Nanobody variants against 7,8-dihydroneopterin aldolase

The target is 7,8-dihydroneopterin aldolase from Pseudomonadota.

Target sequence: MSPMDDVVFIDGLRTQALIGVYDFERNGPQPLVFDVEMTMDTRAAGSSDALGDTVDYAVVAQTIEQLCAGSAFALVEALAETIAAHLLRAFPIRTVALRVTKPQAVPAARGVGVRIVRHAA

Starting nanobody, numbered sequentially along the chain: QWQLVESGGGLVQAGGSLRLSCTASGFTTPPDYMAWYRQTAGNEREWVAFILISGIARYAKSVKGRFTISRDNAKNTVYLQMNSLKPEDTAVYYCATDWEGDDSNTIYTYWGQGTPVTVSS

A model of the two together, with the target as the first chain:
């Protein structure tokens, strides 16, 4: 049975954050990459052609940038929890899947990070 | 071929002001992230401030309230207004940006040549 949960998504959103446990990470920002999937029913927006009937992904991206700019967590897990909770409160979405990547933390890897899924209450 | 060129450094008395500029050239689009770092002899570079293309800005604790970062996206130029300068602000100031590699998971940091600032007591 196909669920009726459509997805509004952001792939590869790049921003900067103070994040990490090591001294060099605490002394300056590093790039982070976000991949976000937000589950909602998009049929109303598809019928109305009205921005007010969907989640504005440009506003979501700016929200993530602002949360990162104001944060100083040690762990990407904590940053991810904070962002996911905020998105679920601020936007009419049922589920957020959020992947946070540190592209520079392990040079031999393309990136390391965390992926979480959180649901509205 | 991209370049970052800093200017505006010099000698100033404590309590004085300077405005640094950094122009980015050779980029097909304005860089999303522009930053200032500084370096004193025998020490690692220290992050000072960054600004995103959206205008969101963040400052190191040691300069917050005294320095203001801004950008002119039409000129691909970032500025650092430095007020209430102290002798400990003496350093070579570097402009920096990040560039995403072809695979979108590789982020490189590009640096300017630096502009020296001396704050005399």
């Amino acid at each position: 049975m196909s669920p009726m949960d459509d997805v509004v998504f952001i792939d590869g959103l790049r921003t900067q954050a103070l994040i990490g446990v090591y001294d060099f990470e605490r002394n300056g920002p590093q790039p982070l990459v976000f991949d976000v999937e937000m589950t909602m029913d998009t049929r109303a927006a598809g019928s109305s052609d009205a921005l007010g009937d969907t989640v504005d992904y440009a506003v979501v991206a700016q929200t993530i940038e602002q949360l990162c700019a104001g944060s100083a967590f040690a762990l990407v897990e904590a940053l991810a929890e904070t962002i996911a909770a905020h998105l679920l409160r601020a936007f009419p979405i049922r589920t957020v899947a959020l992947r946070v990547t540190k592209p520079q933390a392990v040079p031999a890897a393309r990136g390391v990070g965390v992926r979480i899924v959180r649901h509205a209450a | 071929q991209w370049q970052l060129v800093e200017s505006g450094g010099g000698l100033v008395q404590a309590g004085g002001s300077l405005r640094l500029s950094c122009t980015a050239s050779g980029f097909t689009t304005p860089p999303d992230y522009m930053a200032w770092y500084r370096q004193t002899a025998g020490n690692e570079r220290e992050w000072v401030a960054f600004i995103l293309i959206s205008g969101i800005a963040r400052y190191a604790k040691s300069v917050k309230g005294r320095f203001t970062i801004s950008r002119d996206n039409a000129k691909n130029t970032v500025y650092l207004q430095m007020n209430s300068l102290k002798p400990e602000d003496t350093a070579v100031y570097y402009c920096a940006t990040d560039w995403e590699g072809d695979d979108s998971n590789t982020i490189y940091t590009y640096w300017g040549q630096g502009t020296p600032v001396t704050v005399s007591s």

All structures and binding outcomes are predicted from models of the complex, not measured.

The variant D98E+E100K alters CDR3, where Asp98 hydrogen-bonds to target Gln16 and Glu100 forms a salt bridge with target Arg14. It is predicted to bind far worse than the start, which remains the working design. No reliable pose emerges. Lysine may repel Arg14, though the longer Glu98 could also contribute.

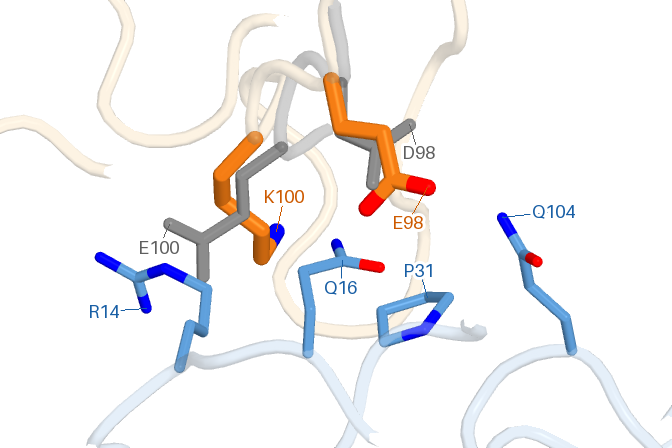
D98E+E100K laid onto the earlier pose, with old side chains gray, new ones orange, and target residues including Arg14 and Gln16 blue. Throughout, dashed lines are the polar contacts of just the one model drawn; some don't hold up in repeat predictions, and the text doesn't count them.

I56E replaces a CDR2 isoleucine lying against Glu65 and Gln66 on a target helix. The mutation is predicted to destabilize the complex severely. The binder has no dependable placement, plausibly because the added carboxylate is repelled by Glu65.

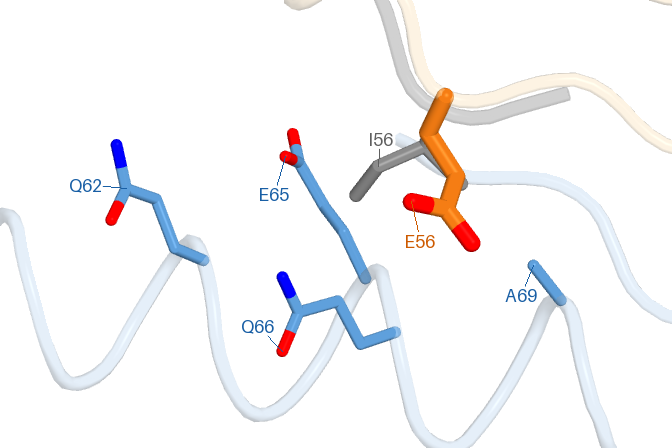
I56E beside target Glu65 and Gln66.

In D98Y+I107Y, tyrosines replace Asp98, the partner of target Gln16, and Ile107, which contacts target Pro31 and Pro103 and hydrogen-bonds through its backbone to target Gln104. A much weaker binder is expected. Its contacts are unresolved, but either ring may be too bulky here.

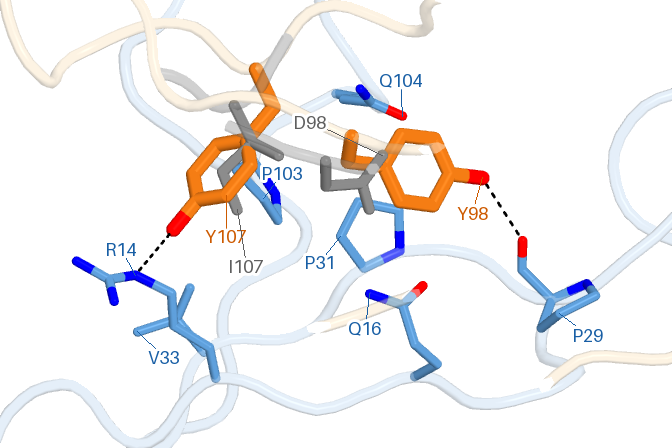
D98Y+I107Y near target Gln16, Pro31, Pro103 and Gln104.

D32Q changes a CDR1 aspartate that has no persistent target contact. The variant is predicted to bind better and becomes the working design. Gln32 rests against target Arg14 and hydrogen-bonds to its backbone and to target Glu65. A longer, neutral amide probably helps because it can donate hydrogen bonds that aspartate cannot.

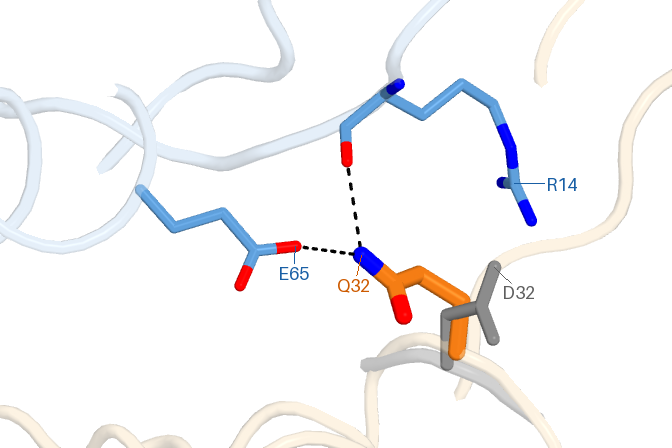
D32Q with target Arg14 and Glu65.

L52T+D98L exchanges Leu52, which leans on target Glu65, and Asp98, which bonds to target Gln16. The pair is predicted to destabilize the complex. Thr52 only grazes target Ala69, and Leu98 meets Gln16 without a hydrogen bond. The pose shifts, giving binder Tyr33 and Trp47 new contacts but breaking the bonds from Gln32 to target Arg14 and from Ser54 to Glu65. The losses apparently outweigh the gains.

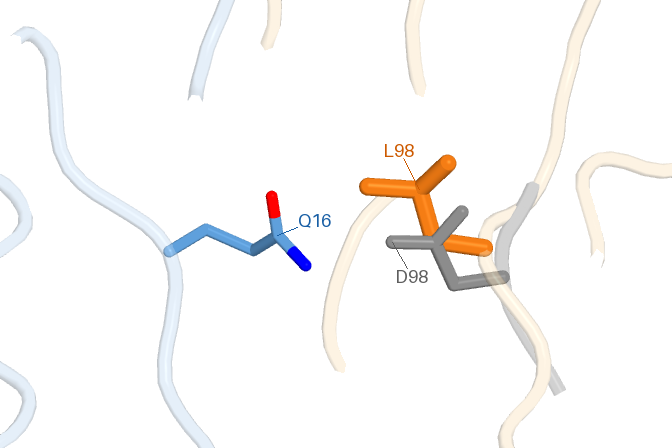
D98L at target Gln16, with the old binder laid onto the new pose.

Y33F+F50D alters aromatic residues that contact target Gln16, with Phe50 also reaching target Pro29. Predicted binding is far worse, and no convincing pose is found. Burying a charge in place of the Phe50 ring is a likely cost, although the mutations are not separated.

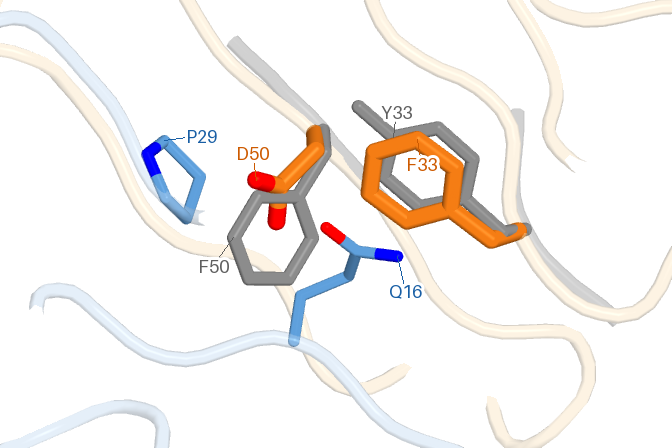
Y33F+F50D near target Gln16 and Pro29.

Q32D+Y33I replaces the glutamine bonded to target Arg14 and Glu65 and the tyrosine against target Gln16. This is expected to be a much weaker binder, and its placement is uncertain. Restoring Asp32 alone would only undo the earlier gain, so the branched Ile33 probably adds a penalty.

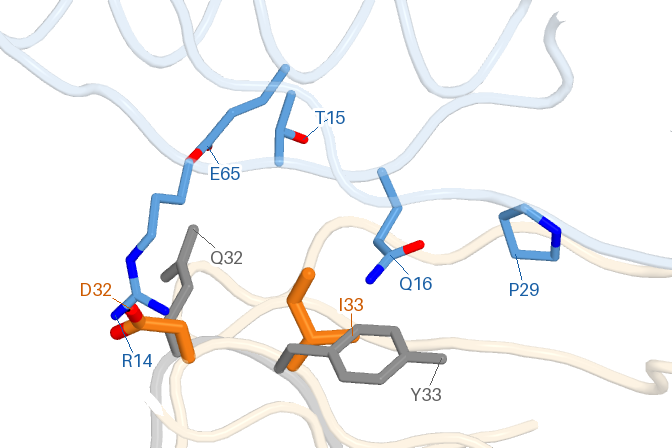
Q32D+Y33I among target Arg14, Gln16 and Glu65.

E100D+N105D changes Glu100, which only brushes target Arg14 in the working design, and Asn105, which contacts target Arg110. The variant is predicted to bind about as well and is not kept. Asp100 forms a salt bridge with Arg14, and Asp105 stays against Arg110. Competition from water may leave the ion pair with little net benefit.

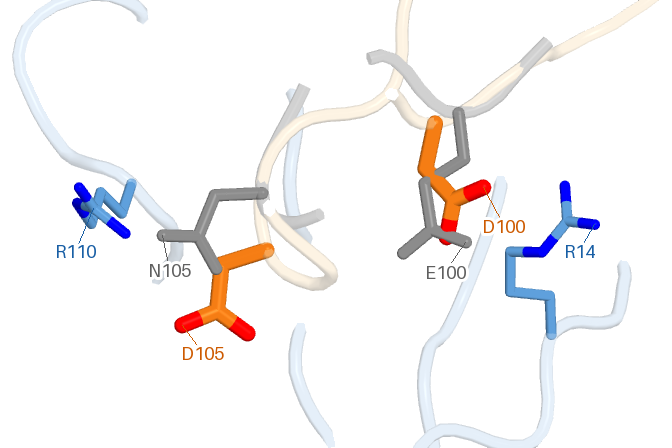
E100D+N105D with target Arg14 and Arg110.

Q32V+Y33W removes the amide linking target Arg14 and Glu65 and enlarges the ring on target Gln16. A weaker binder is expected. Val32 still touches Arg14 and Trp33 still touches Gln16, but the hydrogen bonds from position 32 disappear, as does that from binder Asp98 to Gln16. Packing alone seems unable to replace them.

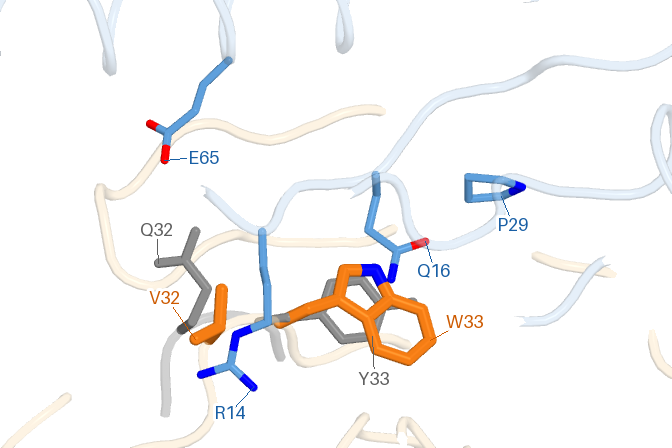
Q32V+Y33W near target Arg14, Gln16 and Glu65.

Q32E swaps the same amide, bonded to target Arg14 and Glu65, for a similarly sized carboxylate. It is predicted to destabilize the complex greatly. Glu32 sits close to the like charge of Glu65, suggesting that glutamine's advantage depends on neutrality and hydrogen-bond donation as well as reach.

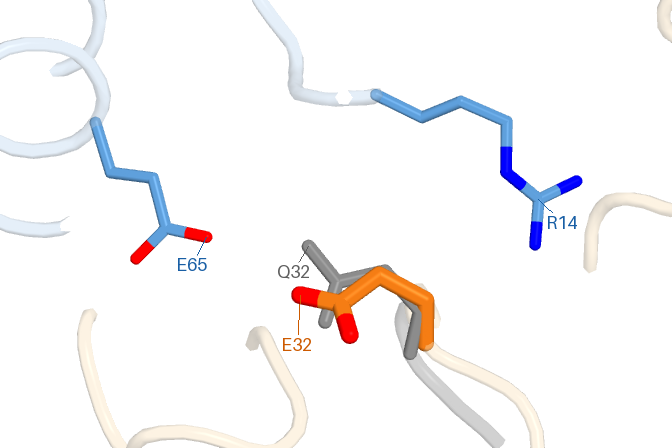
Q32E with target Arg14 and Glu65.

L52K+R58S changes Leu52, against target Glu65, and Arg58, which contacts target Leu18 and Ala69 and hydrogen-bonds to the backbone of target Cys68, Ala69 and Ser71. The variant is predicted to bind far worse and lacks a trustworthy pose. Serine is probably too short to reach that backbone, and Lys52 may add to the damage.

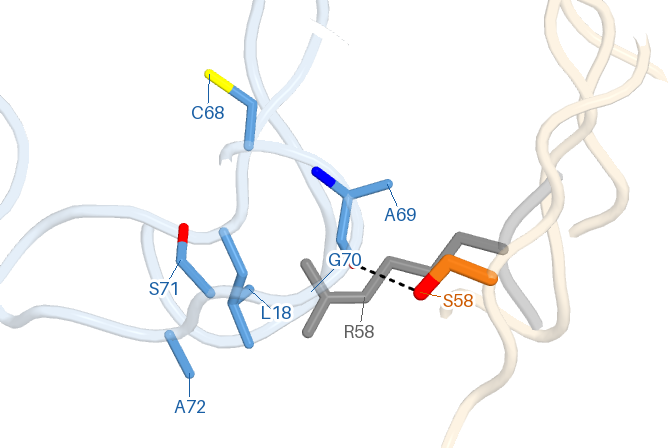
R58S beside target Leu18, Cys68, Ala69 and Ser71.

Y33N+I107T shortens Tyr33, on target Gln16, and Ile107, whose side chain now contacts target Arg14, Pro31 and Pro103. The result is expected to be a weaker binder. Asn33 keeps the Gln16 contact, whereas Thr107 merely skims Arg14, and binder Arg58 loses its bond to target Cys68. Lost nonpolar packing at position 107 is a plausible cause.

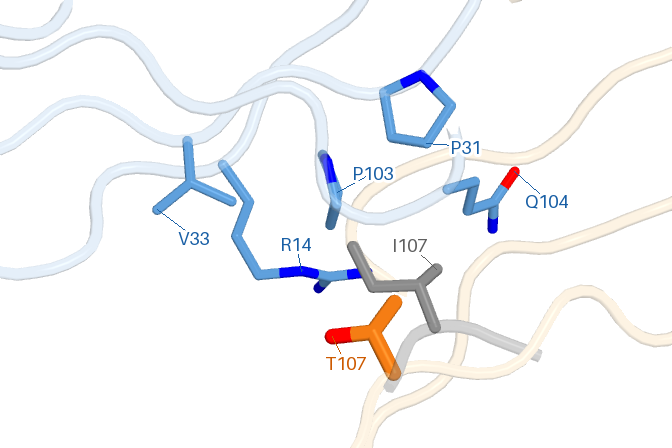
I107T near target Arg14, Pro31 and Pro103.

F50L+L52R replaces the ring on target Gln16 and Pro29 and the leucine on target Glu65. Together the mutations are predicted to destabilize the complex severely, leaving no well-defined pose. Leucine may cover Pro29 poorly, or arginine may not fit despite the nearby acid.

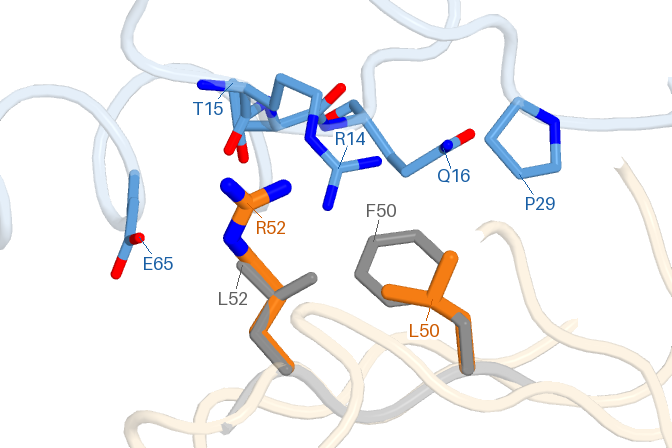
F50L+L52R laid onto the earlier pose, with target Gln16, Pro29 and Glu65.

P31L+F50Y changes the binder's own Pro31, which makes no lasting target contact, and Phe50, on target Gln16 and Pro29. The variant is expected to be a stronger binder, and both mutations join D32Q in the working design. Leu31 has no lasting contact either, Tyr50 keeps the same partners, and binder Ile107 loses contact with target Pro31. These contacts do not explain the gain.

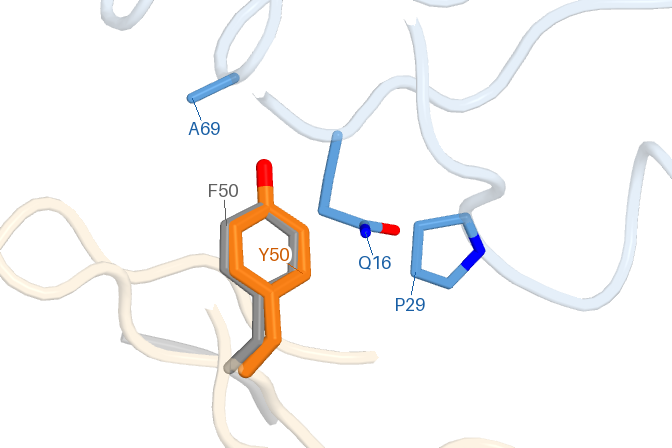
F50Y with target Gln16, Pro29 and Ala69.

L52K+R58I replaces the leucine beside target Glu65 and the arginine bonded to the backbone around target Ala69. Far worse binding is predicted, with no credible pose. Isoleucine's side chain cannot donate hydrogen bonds, which fits a need for arginine, but Lys52 accompanies both substitutions at position 58 and could also be responsible.

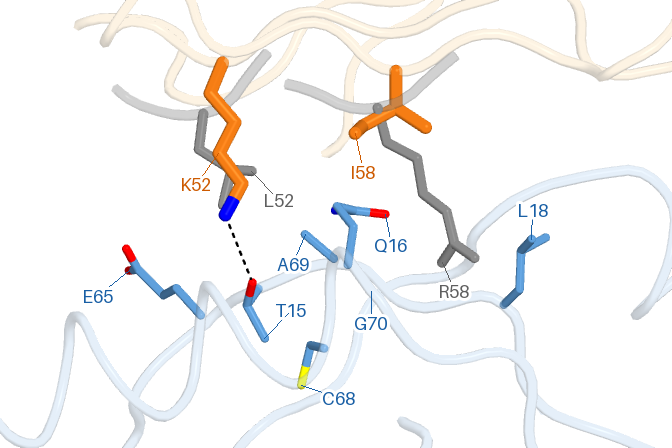
L52K+R58I near target Leu18, Glu65, Cys68 and Ala69.

S54R replaces a CDR2 serine hydrogen-bonded to target Glu65. Predicted binding is essentially unchanged, so serine stays. Arg54 lies along Glu65 and forms a salt bridge, whose benefit may be offset by restraining a long, flexible side chain.

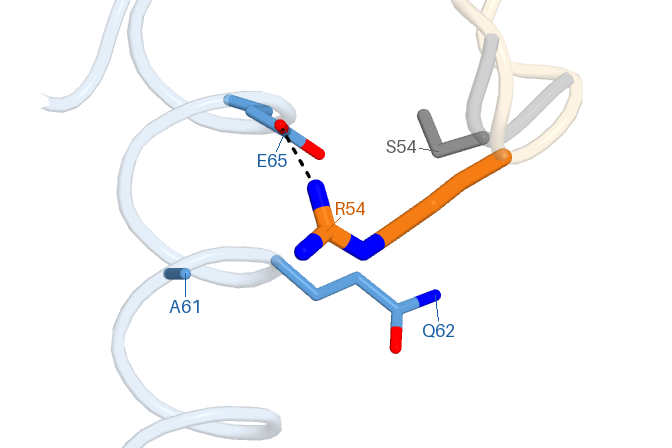
S54R beside target Ala61, Gln62 and Glu65.

Y33N+N105D changes Tyr33, on target Gln16, and Asn105, now only lightly touching target Arg110. The pair is predicted to stabilize the complex and is carried forward. Asn33 retains the Gln16 contact and Asp105 settles against Arg110. Elsewhere in the binder, Tyr50 gains a hydrogen bond to the Gln16 backbone, Asp98 reaches target Pro31, and Glu100 loses the salt bridge to target Arg14 that it made in the preceding working design. The smaller Asn33 may make room for Tyr50 while Asp105 complements Arg110, but neither mutation is tested alone.

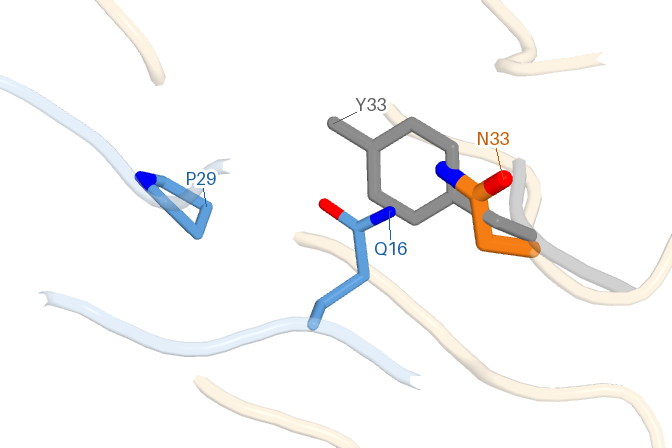
Y33N with target Gln16 and Pro29.

The best design overall carries P31L+D32Q+Y33N+F50Y+N105D. It has a confidently modeled interface and is predicted to bind far better than the start.

Final sequence: QWQLVESGGGLVQAGGSLRLSCTASGFTTPLQNMAWYRQTAGNEREWVAYILISGIARYAKSVKGRFTISRDNAKNTVYLQMNSLKPEDTAVYYCATDWEGDDSDTIYTYWGQGTPVTVSS

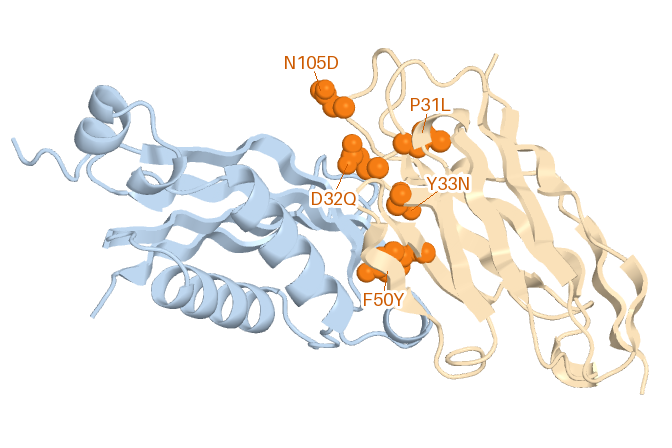
The final complex, with the target pale blue, the binder pale orange and side chains that differ from the start as orange spheres.

Against this target, the predictions favor an aromatic residue at binder position 50 over target Gln16 and Pro29, supported by Trp47 on target Gly28 and Pro29. The best combination has Tyr50, a small polar Asn33, Asp98 bonded to Gln16, and Asp105 against target Arg110. Position 32 favors neutral glutamine, although only its packing against target Arg14 persists in the final model. Along the target helix, the preferred designs keep nonpolar Leu52 and Ile56, a hydrogen-bond donor at 54, and Arg58 reaching the backbone at the helix end, while Ile107 covers target Pro103.

The predictions argue most directly against acids at binder positions 32 and 56, near target Glu65. Paired mutations also caution against losing the ring at 50, placing a positive charge at 52, replacing Arg58, enlarging Asp98, or making position 107 much bulkier or more polar. Salt bridges added at 54 or 100 bring no evident predicted gain.